# A two-helix minibinder on the surface of a bacterial nuclease

The surface this binder covered on its target, a bacterial nuclease, was a patch of aromatic and other nonpolar side chains bordered by charged residues. The 81-residue minibinder laid two helices across it. All structures and binding outcomes described here came from prediction, and none was measured.

Target sequence: MRLFMMILLVALLPQTAHAAWYIYCRNDRIVIDMRPLSQMKSGRDDSTICIIGPNFEFGPDARDWVEKNLRKKEGDSCSCR

Starting binder: DRERLREFLRKLRQMIEMYQKRARENQQQLQQYQQRLQQSSSSEELQSIQQELQQYQQYMQQNMQRLKEQYLRYIRRYLQQ

Predicted complex (target, then binder):
């Protein structure tokens, strides 16, 4: 009885903890990463970073967006302006 | 149909490539921490670098877990259609 209730409760839990794929320009290069901006700024890098595209649930969709909308690939040049 | 399967396999392959690239970048970052530890001469500097390394290792483990969950979720979504 309790095992069925635990299985049902797990199946009904919302899938709210998501990784998202972000599209950044960091140090003039396009970066696709799962880290939100606050985590990208932590550490010792004194880098210039900005968001240059929407978020995606899956990494290939972020890659496709960059290729289709910016006509570039990860690692290509960009600007935070 | 065949187009939907082809697109699924294309994005799945891209997801694997992006995850493998991330793993190589993580390994390179770990090697940089090891070099900084070898070049450090003070106990305070060593302790600071070790704390950064521990935080980075936790990030790596969480990132790999998120990639696995994303991989399984993408497959599950395709199979449910």
């Amino acid at each position: 009885m309790r095992l069925f209730m635990m299985i049902l409760l797990v199946a009904l839990l919302p899938q709210t903890a998501h990784a998202a794929w972000y599209i950044y320009c960091r140090n003039d290069r396009i970066v696709i990463d799962m880290r939100p901006l606050s985590q990208m700024k932590s550490g010792r890098d004194d880098s210039t970073i900005c968001i240059i595209g929407p978020n995606f649930e899956f990494g290939p969709d972020a890659r496709d967006w960059v290729e289709k909308n910016l006509r570039k690939k990860e690692g290509d040049s960009c600007s935070c302006r | 149909d065949r187009e939907r399967l082809r697109e699924f396999l294309r994005k799945l392959r891209q997801m694997i490539e992006m995850y493998q690239k991330r793993a190589r970048e993580n390994q390179q970052q770990l090697q940089q921490y090891q070099q900084r530890l070898q070049q450090s001469s003070s106990s305070e500097e060593l302790q600071s670098i070790q704390q950064e390394l521990q935080q980075y290792q936790q990030y790596m483990q969480q990132n790999m877990q998120r990639l696995k969950e994303q991989y399984l979720r993408y497959i599950r979504r395709y199979l449910q259609q």

The target's Trp21, Met34, Phe58 and Pro60 formed the nonpolar centre, with Asp33, Arg35, Arg44, Glu57, Asp61, Arg63, Asp64 and Glu74 around it. Each variant was built on, and compared with, the best design up to that point, which I call the template.

## The central patch and its charged border

The predicted binding outlook for R22Q was neutral, and the template stayed as it was. Binder Arg22 had formed a salt bridge with target Asp33 while sitting close to target Arg35, whereas glutamine made no lasting contact. Losing an attraction and a repulsion together may have evened out.

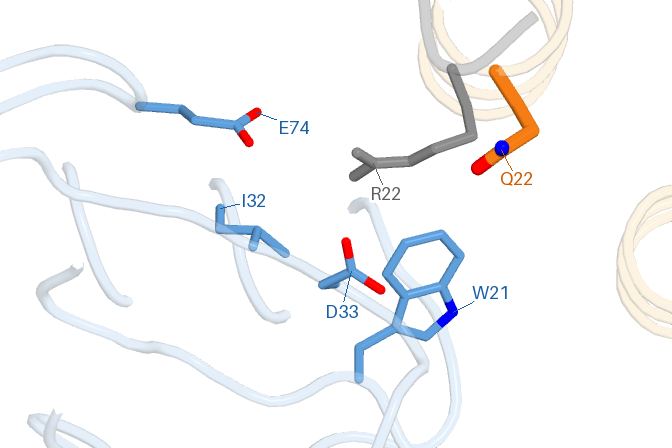
R22Q near target Trp21, Ile32, Asp33 and Glu74, with the old side chain gray, the new one orange and target residues blue. Here and below, any dashes link polar atoms that lie close in one sampled model; the discussion ignores those that don't recur across predictions.

The thing to know about M18S+Q70Y is that it weakened the predicted interaction. Binder Met18 had rested against target Trp21, Gly59, Pro60 and Arg63, and binder Gln70 had hydrogen-bonded to target Trp21 and the Glu57 backbone. The variant could not be placed reliably. Serine may have left a gap, or tyrosine may have crowded a polar site.

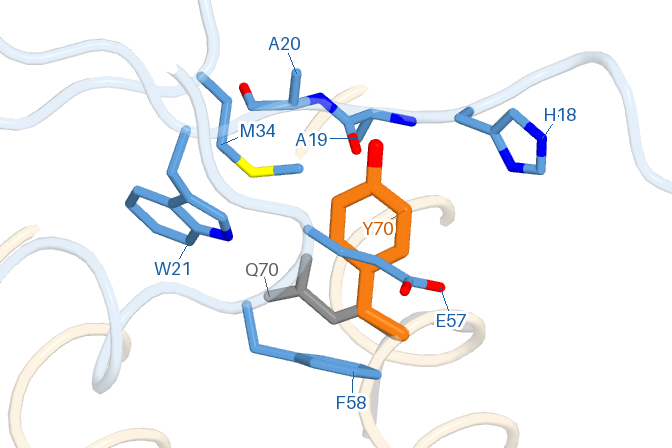
Q70Y, laid onto the template's pose, near target Trp21, Met34, Glu57 and Phe58.

Against the target, L67V+Y74I was predicted to perform worse than the template. On the second helix, Leu67 had covered target Trp21 and Met34, and Tyr74 had leaned on target Phe58. No dependable pose emerged, so lost aromatic packing is only one possible explanation.

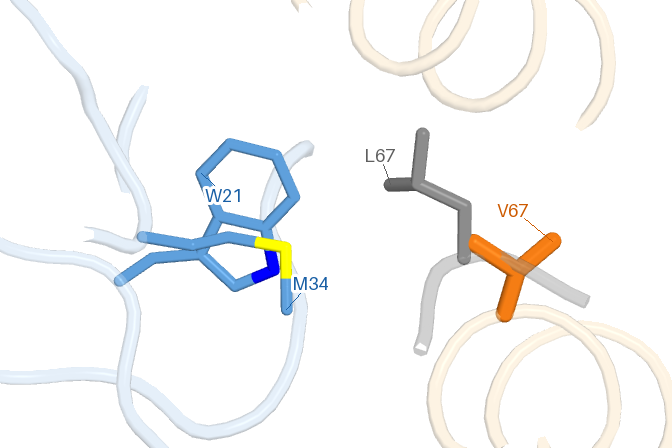
L67V beside target Trp21 and Met34.

With R10M+M15L in the binder, predicted binding went down. Methionine could not reproduce the salt bridge from binder Arg10 to target Asp64, and leucine put a branch where binder Met15 had met target Phe58 and Pro60. The binder's placement was uncertain, and either mutation could have been responsible.

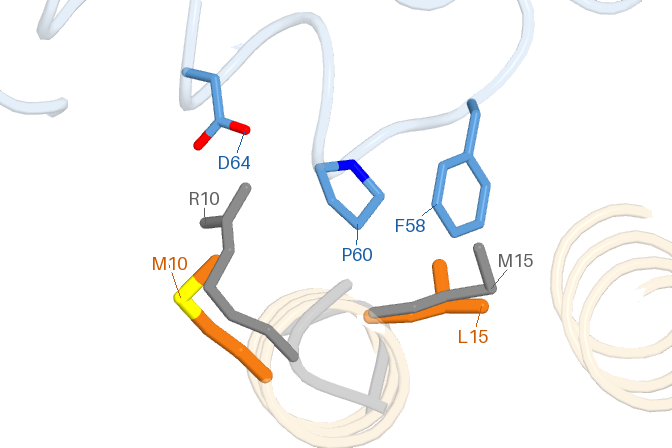
R10M+M15L with target Phe58, Pro60 and Asp64.

The computed result for N63V was essentially unaltered binding. Binder Asn63 only grazed target Met34, and valine did the same, so the more hydrophobic side chain apparently found little extra surface to bury.

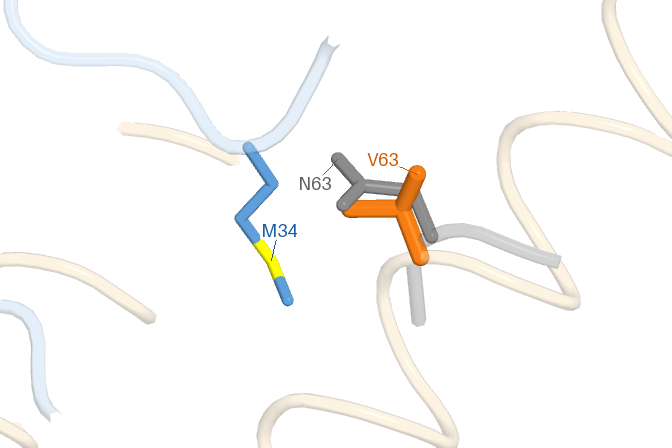
N63V beside target Met34.

For K11Y+M18L, the predicted outlook was negative. Binder Lys11 had lain against target Pro60 and paired with target Asp61, a charge pairing unavailable to tyrosine. Leucine kept binder position 18 nonpolar but had less reach than methionine. Without a trustworthy pose, neither explanation could be checked.

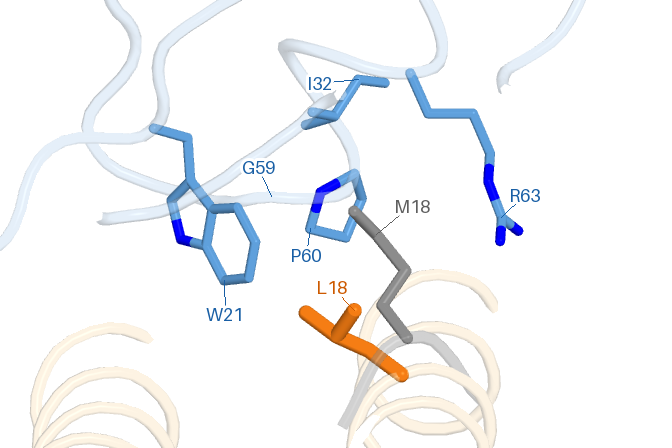
M18L, laid onto the template's pose, near target Trp21, Ile32, Pro60 and Arg63.

The point about M15V is that it weakened the modelled interaction by itself. The contacts of binder Met15 with target Phe58 and Pro60 gave way to a poorly defined complex. Valine is short, branched and less comfortable in a helix, so I suspect the site favored methionine's long, flexible chain.

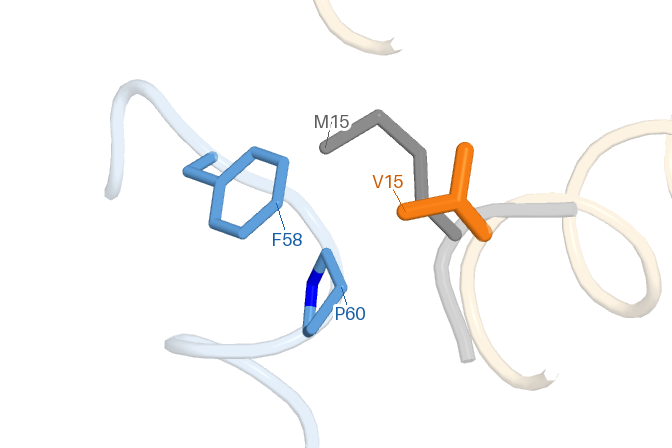
M15V beside target Phe58 and Pro60.

M18Y+Y59K fared worse than the template in the prediction, and its position on the target was unresolved. Tyrosine brought a rigid ring into the space binder Met18 had occupied. Binder Tyr59 had rested on target Arg35, where a lysine could have been repelled.

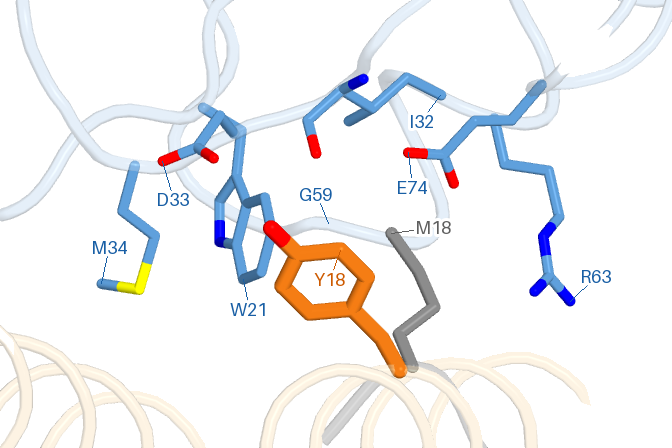
M18Y, laid onto the template's pose, near target Trp21, Ile32, Met34 and Arg63.

When M18E+Y74H was introduced, expected binding fell, again with no reliable pose. Glutamate would have been costly to bury where binder Met18 had touched target Trp21 and Pro60. Histidine offered target Phe58 a smaller, more polar ring than tyrosine had, and both effects may have contributed.

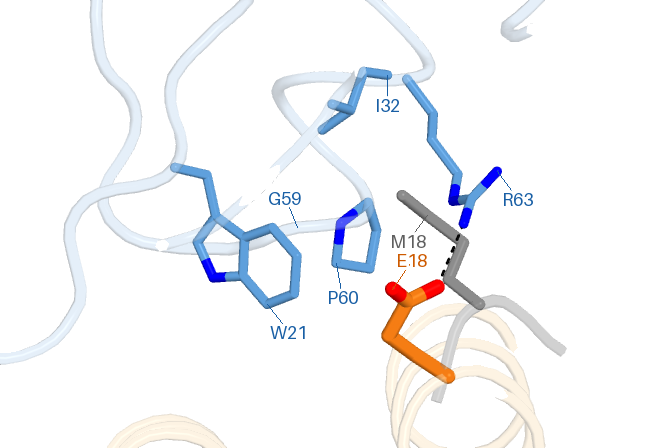
M18E among target Trp21, Ile32, Gly59, Pro60 and Arg63.

## Charge pairs along the first helix

Computed binding for E17K was about unchanged. Binder Glu17 had formed a salt bridge with target Arg63, while lysine found no steady partner. That bridge seemed to contribute little, as is common for charge pairs exposed to water, and the starting design remained the template.

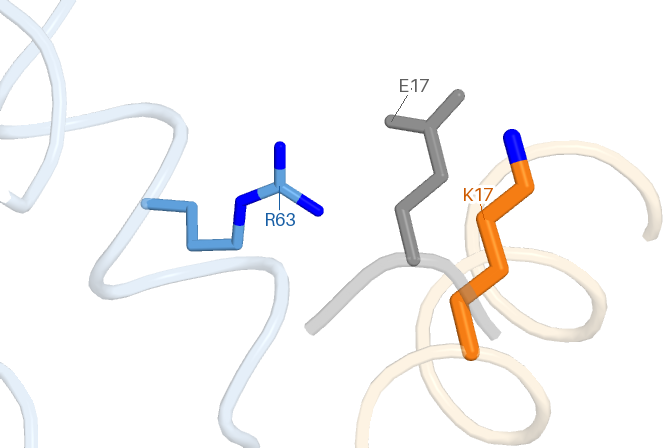
E17K beside target Arg63.

The predicted outlook for R36E was positive, and this variant became the template. Binder Arg36 had sat near target Arg44, placing like charges together. Glutamate formed a salt bridge with that same arginine, so the gain probably came from turning a repulsion into an attraction.

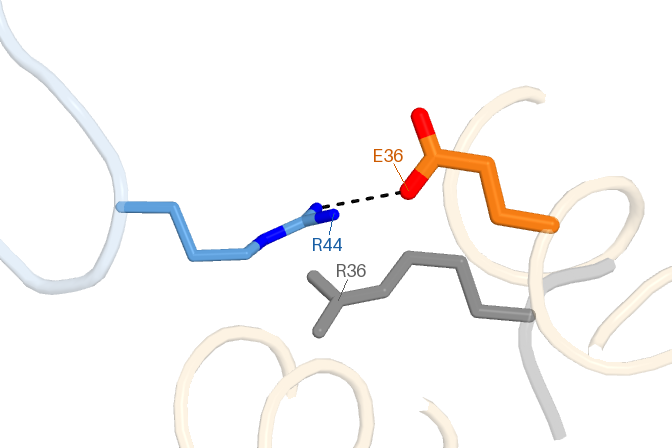
R36E beside target Arg44.

What mattered about K11I was that it weakened the predicted interaction. Isoleucine still touched target Pro60, as binder Lys11 had, but the salt bridge to target Asp61 was gone. Nonpolar contact alone apparently could not replace the charge.

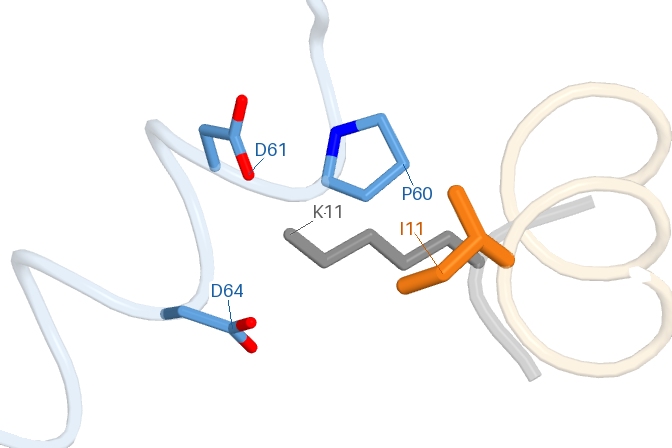
K11I with target Pro60, Asp61 and Asp64.

## Around target Trp21, Met34 and Phe58

Against the target, M18F+Y74V was modelled as worse than the template. Binder Phe18 kept methionine's contacts with target Trp21, Gly59 and Pro60, and binder Val74 still reached target Phe58. Elsewhere, binder Lys11 came off target Pro60, and binder Glu17 lost its bridge to target Arg63. Binder Arg22 switched from target Asp33 to Glu74, and binder Asn63 settled against target Met34. The changed bulk seemed to disturb the surrounding fit, though neither mutation could be singled out.

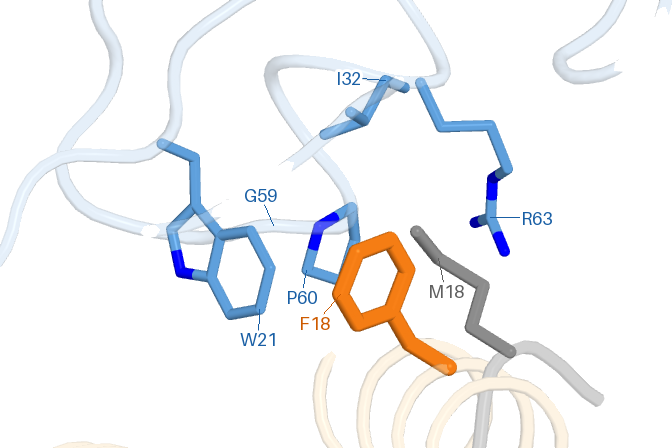
M18F among target Trp21, Ile32, Gly59, Pro60 and Arg63.

With R66A+L67V, predicted binding stayed put, and the pair was not kept. Binder Arg66 and Leu67 had both pressed on target Met34, with Leu67 also reaching target Trp21, but their smaller replacements only brushed the surface. Binder Lys11 also left target Pro60. In possible compensation, binder Tyr19 picked up target Trp21 and Met34, and binder Met18 reached target Arg63. This tolerance of valine cast suspicion on Y74I in the earlier pair, although the backgrounds differed.

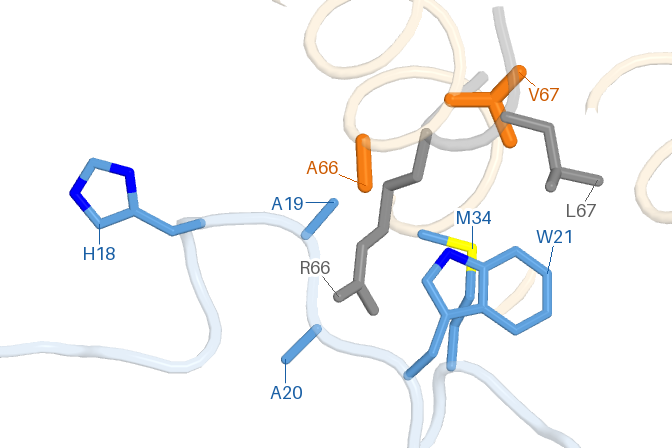
R66A+L67V near target Ala19, Trp21 and Met34.

The computed result for Q70E+Y74F was far tighter binding, and both mutations joined the template. In the R36E background, binder Gln70 had merely rested on target Met34. Glutamate lay against target Trp21 and Phe58 and hydrogen-bonded to Trp21 and the target's Gly59 backbone. Binder Phe74 retained tyrosine's contact with Phe58, suggesting that the hydroxyl was dispensable. A carboxylate is a good acceptor for indole and backbone NH groups, which could explain the gain, but neither mutation was tested alone.

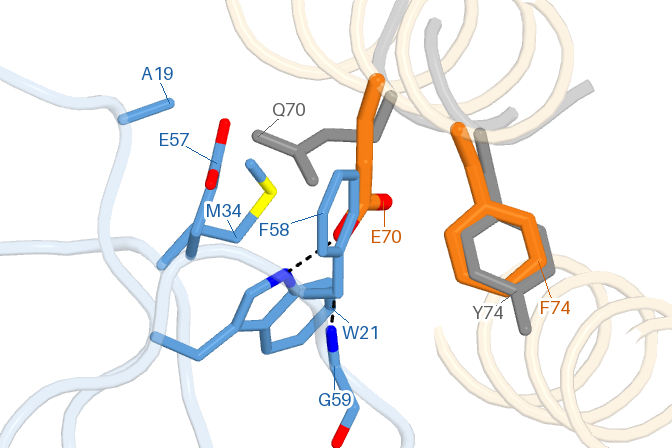
Q70E+Y74F near target Trp21, Met34, Phe58 and Gly59.

## Beside target Arg63 and along the second helix

For Q14F, the predicted outlook was strongly negative. Binder Gln14 had touched target Pro60 and Arg63. Phenylalanine kept only Pro60, and binder Met18 lost its own contact with that proline. The ring may have been too bulky for this partly polar site and unsettled its neighbour one helical turn away.

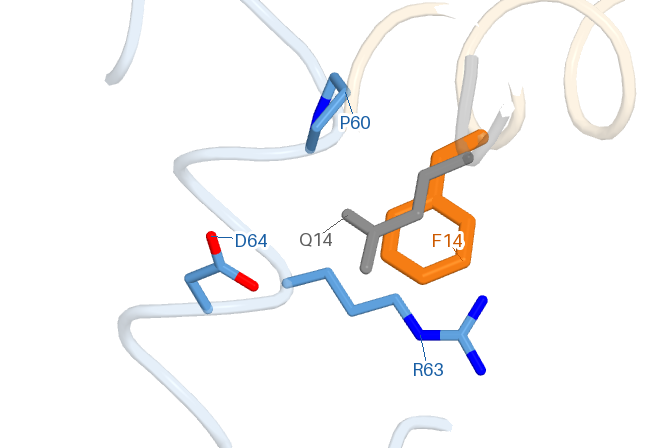
Q14F with target Pro60, Arg63 and Asp64.

The thing to know about E52F+R66H is that it greatly weakened the modelled interaction. Binder Glu52 had lain against target Gly43 and Arg44, holding the latter through a salt bridge and a backbone hydrogen bond. Binder Arg66 had touched target Met34 and hydrogen-bonded to its backbone. The variant adopted a different pose, with its Phe52 on target Pro36 and its His66 lacking a stable partner. Since alanine had been tolerated at position 66 in an earlier background, I suspect the lost glutamate mattered more.

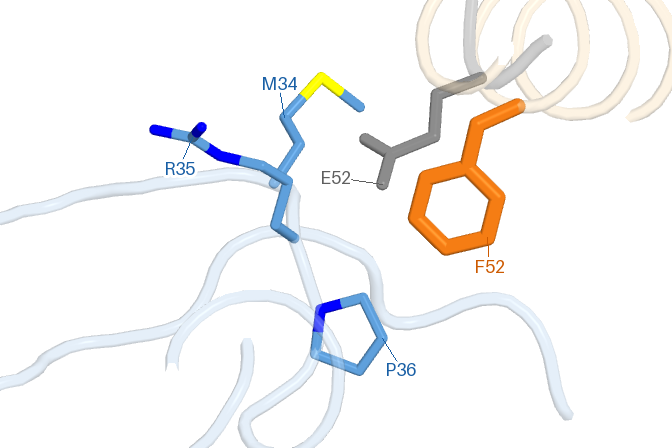
E52F, with the old binder laid onto the new pose, near target Met34, Arg35 and Pro36.

Against the target, Q14D+Y59D was predicted to outperform the template, and it was carried forward. Binder Asp14 kept glutamine's contacts with target Pro60 and Arg63 and added a salt bridge to Arg63, despite the nearby target Asp64. Binder position 59 traded target Arg35 for Gln39. Binder Met18 gained target Ile32 and Arg63, and binder Arg22 settled against target Arg35, while the binder's Glu52, Arg66 and Glu70 lost hydrogen bonds to the target backbone. The new bridge and packing plausibly outweighed those losses, but the credit belonged to the pair.

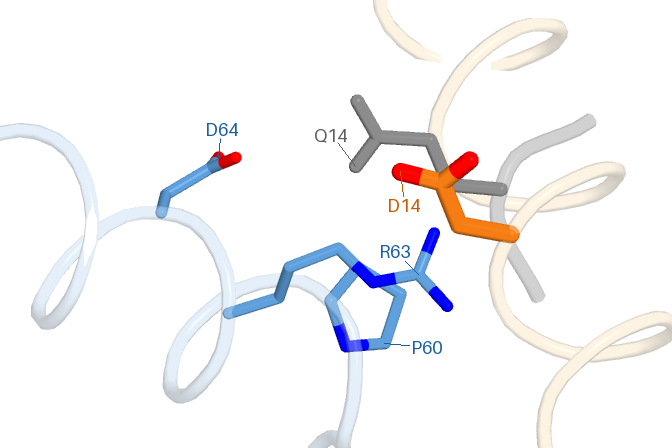
Q14D with target Pro60, Arg63 and Asp64.

## The interface as a whole

The best design overall carried Q14D+R36E+Y59D+Q70E+Y74F. Its interface was confidently modelled, and it was predicted to bind far better than the starting design.

Final binder: DRERLREFLRKLRDMIEMYQKRARENQQQLQQYQQELQQSSSSEELQSIQQELQQYQQDMQQNMQRLKEEYLRFIRRYLQQ

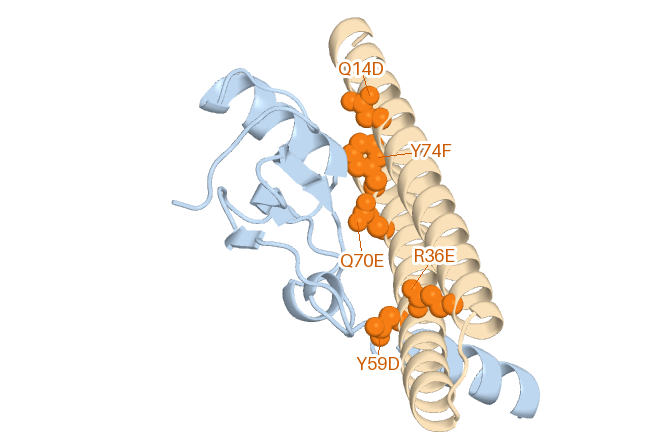
The final complex, with the target pale blue, the binder pale orange and side chains that differ from the start as orange spheres.

At the centre, the predictions favored flexible methionines at binder positions 15 and 18, both against target Pro60 and the latter also against target Trp21. Every variant replacing either fared worse, although Met18 was never changed alone. They also favored glutamate at binder position 70, accepting a hydrogen bond from target Trp21, together with phenylalanine at 74 against target Phe58.

Around the border, they favored complementary charges: binder Lys11 for target Asp61, binder Glu36 and probably Glu52 for target Arg44, and binder Asp14, accompanied by Asp59, for target Arg63. Binder positions 17, 22 and 63 tolerated the substitutions tried. The changes to avoid, on these predictions, were a bulky ring at binder position 14, a short branched residue at 15, loss of the positive charge at 11 and a positive charge facing target Arg44.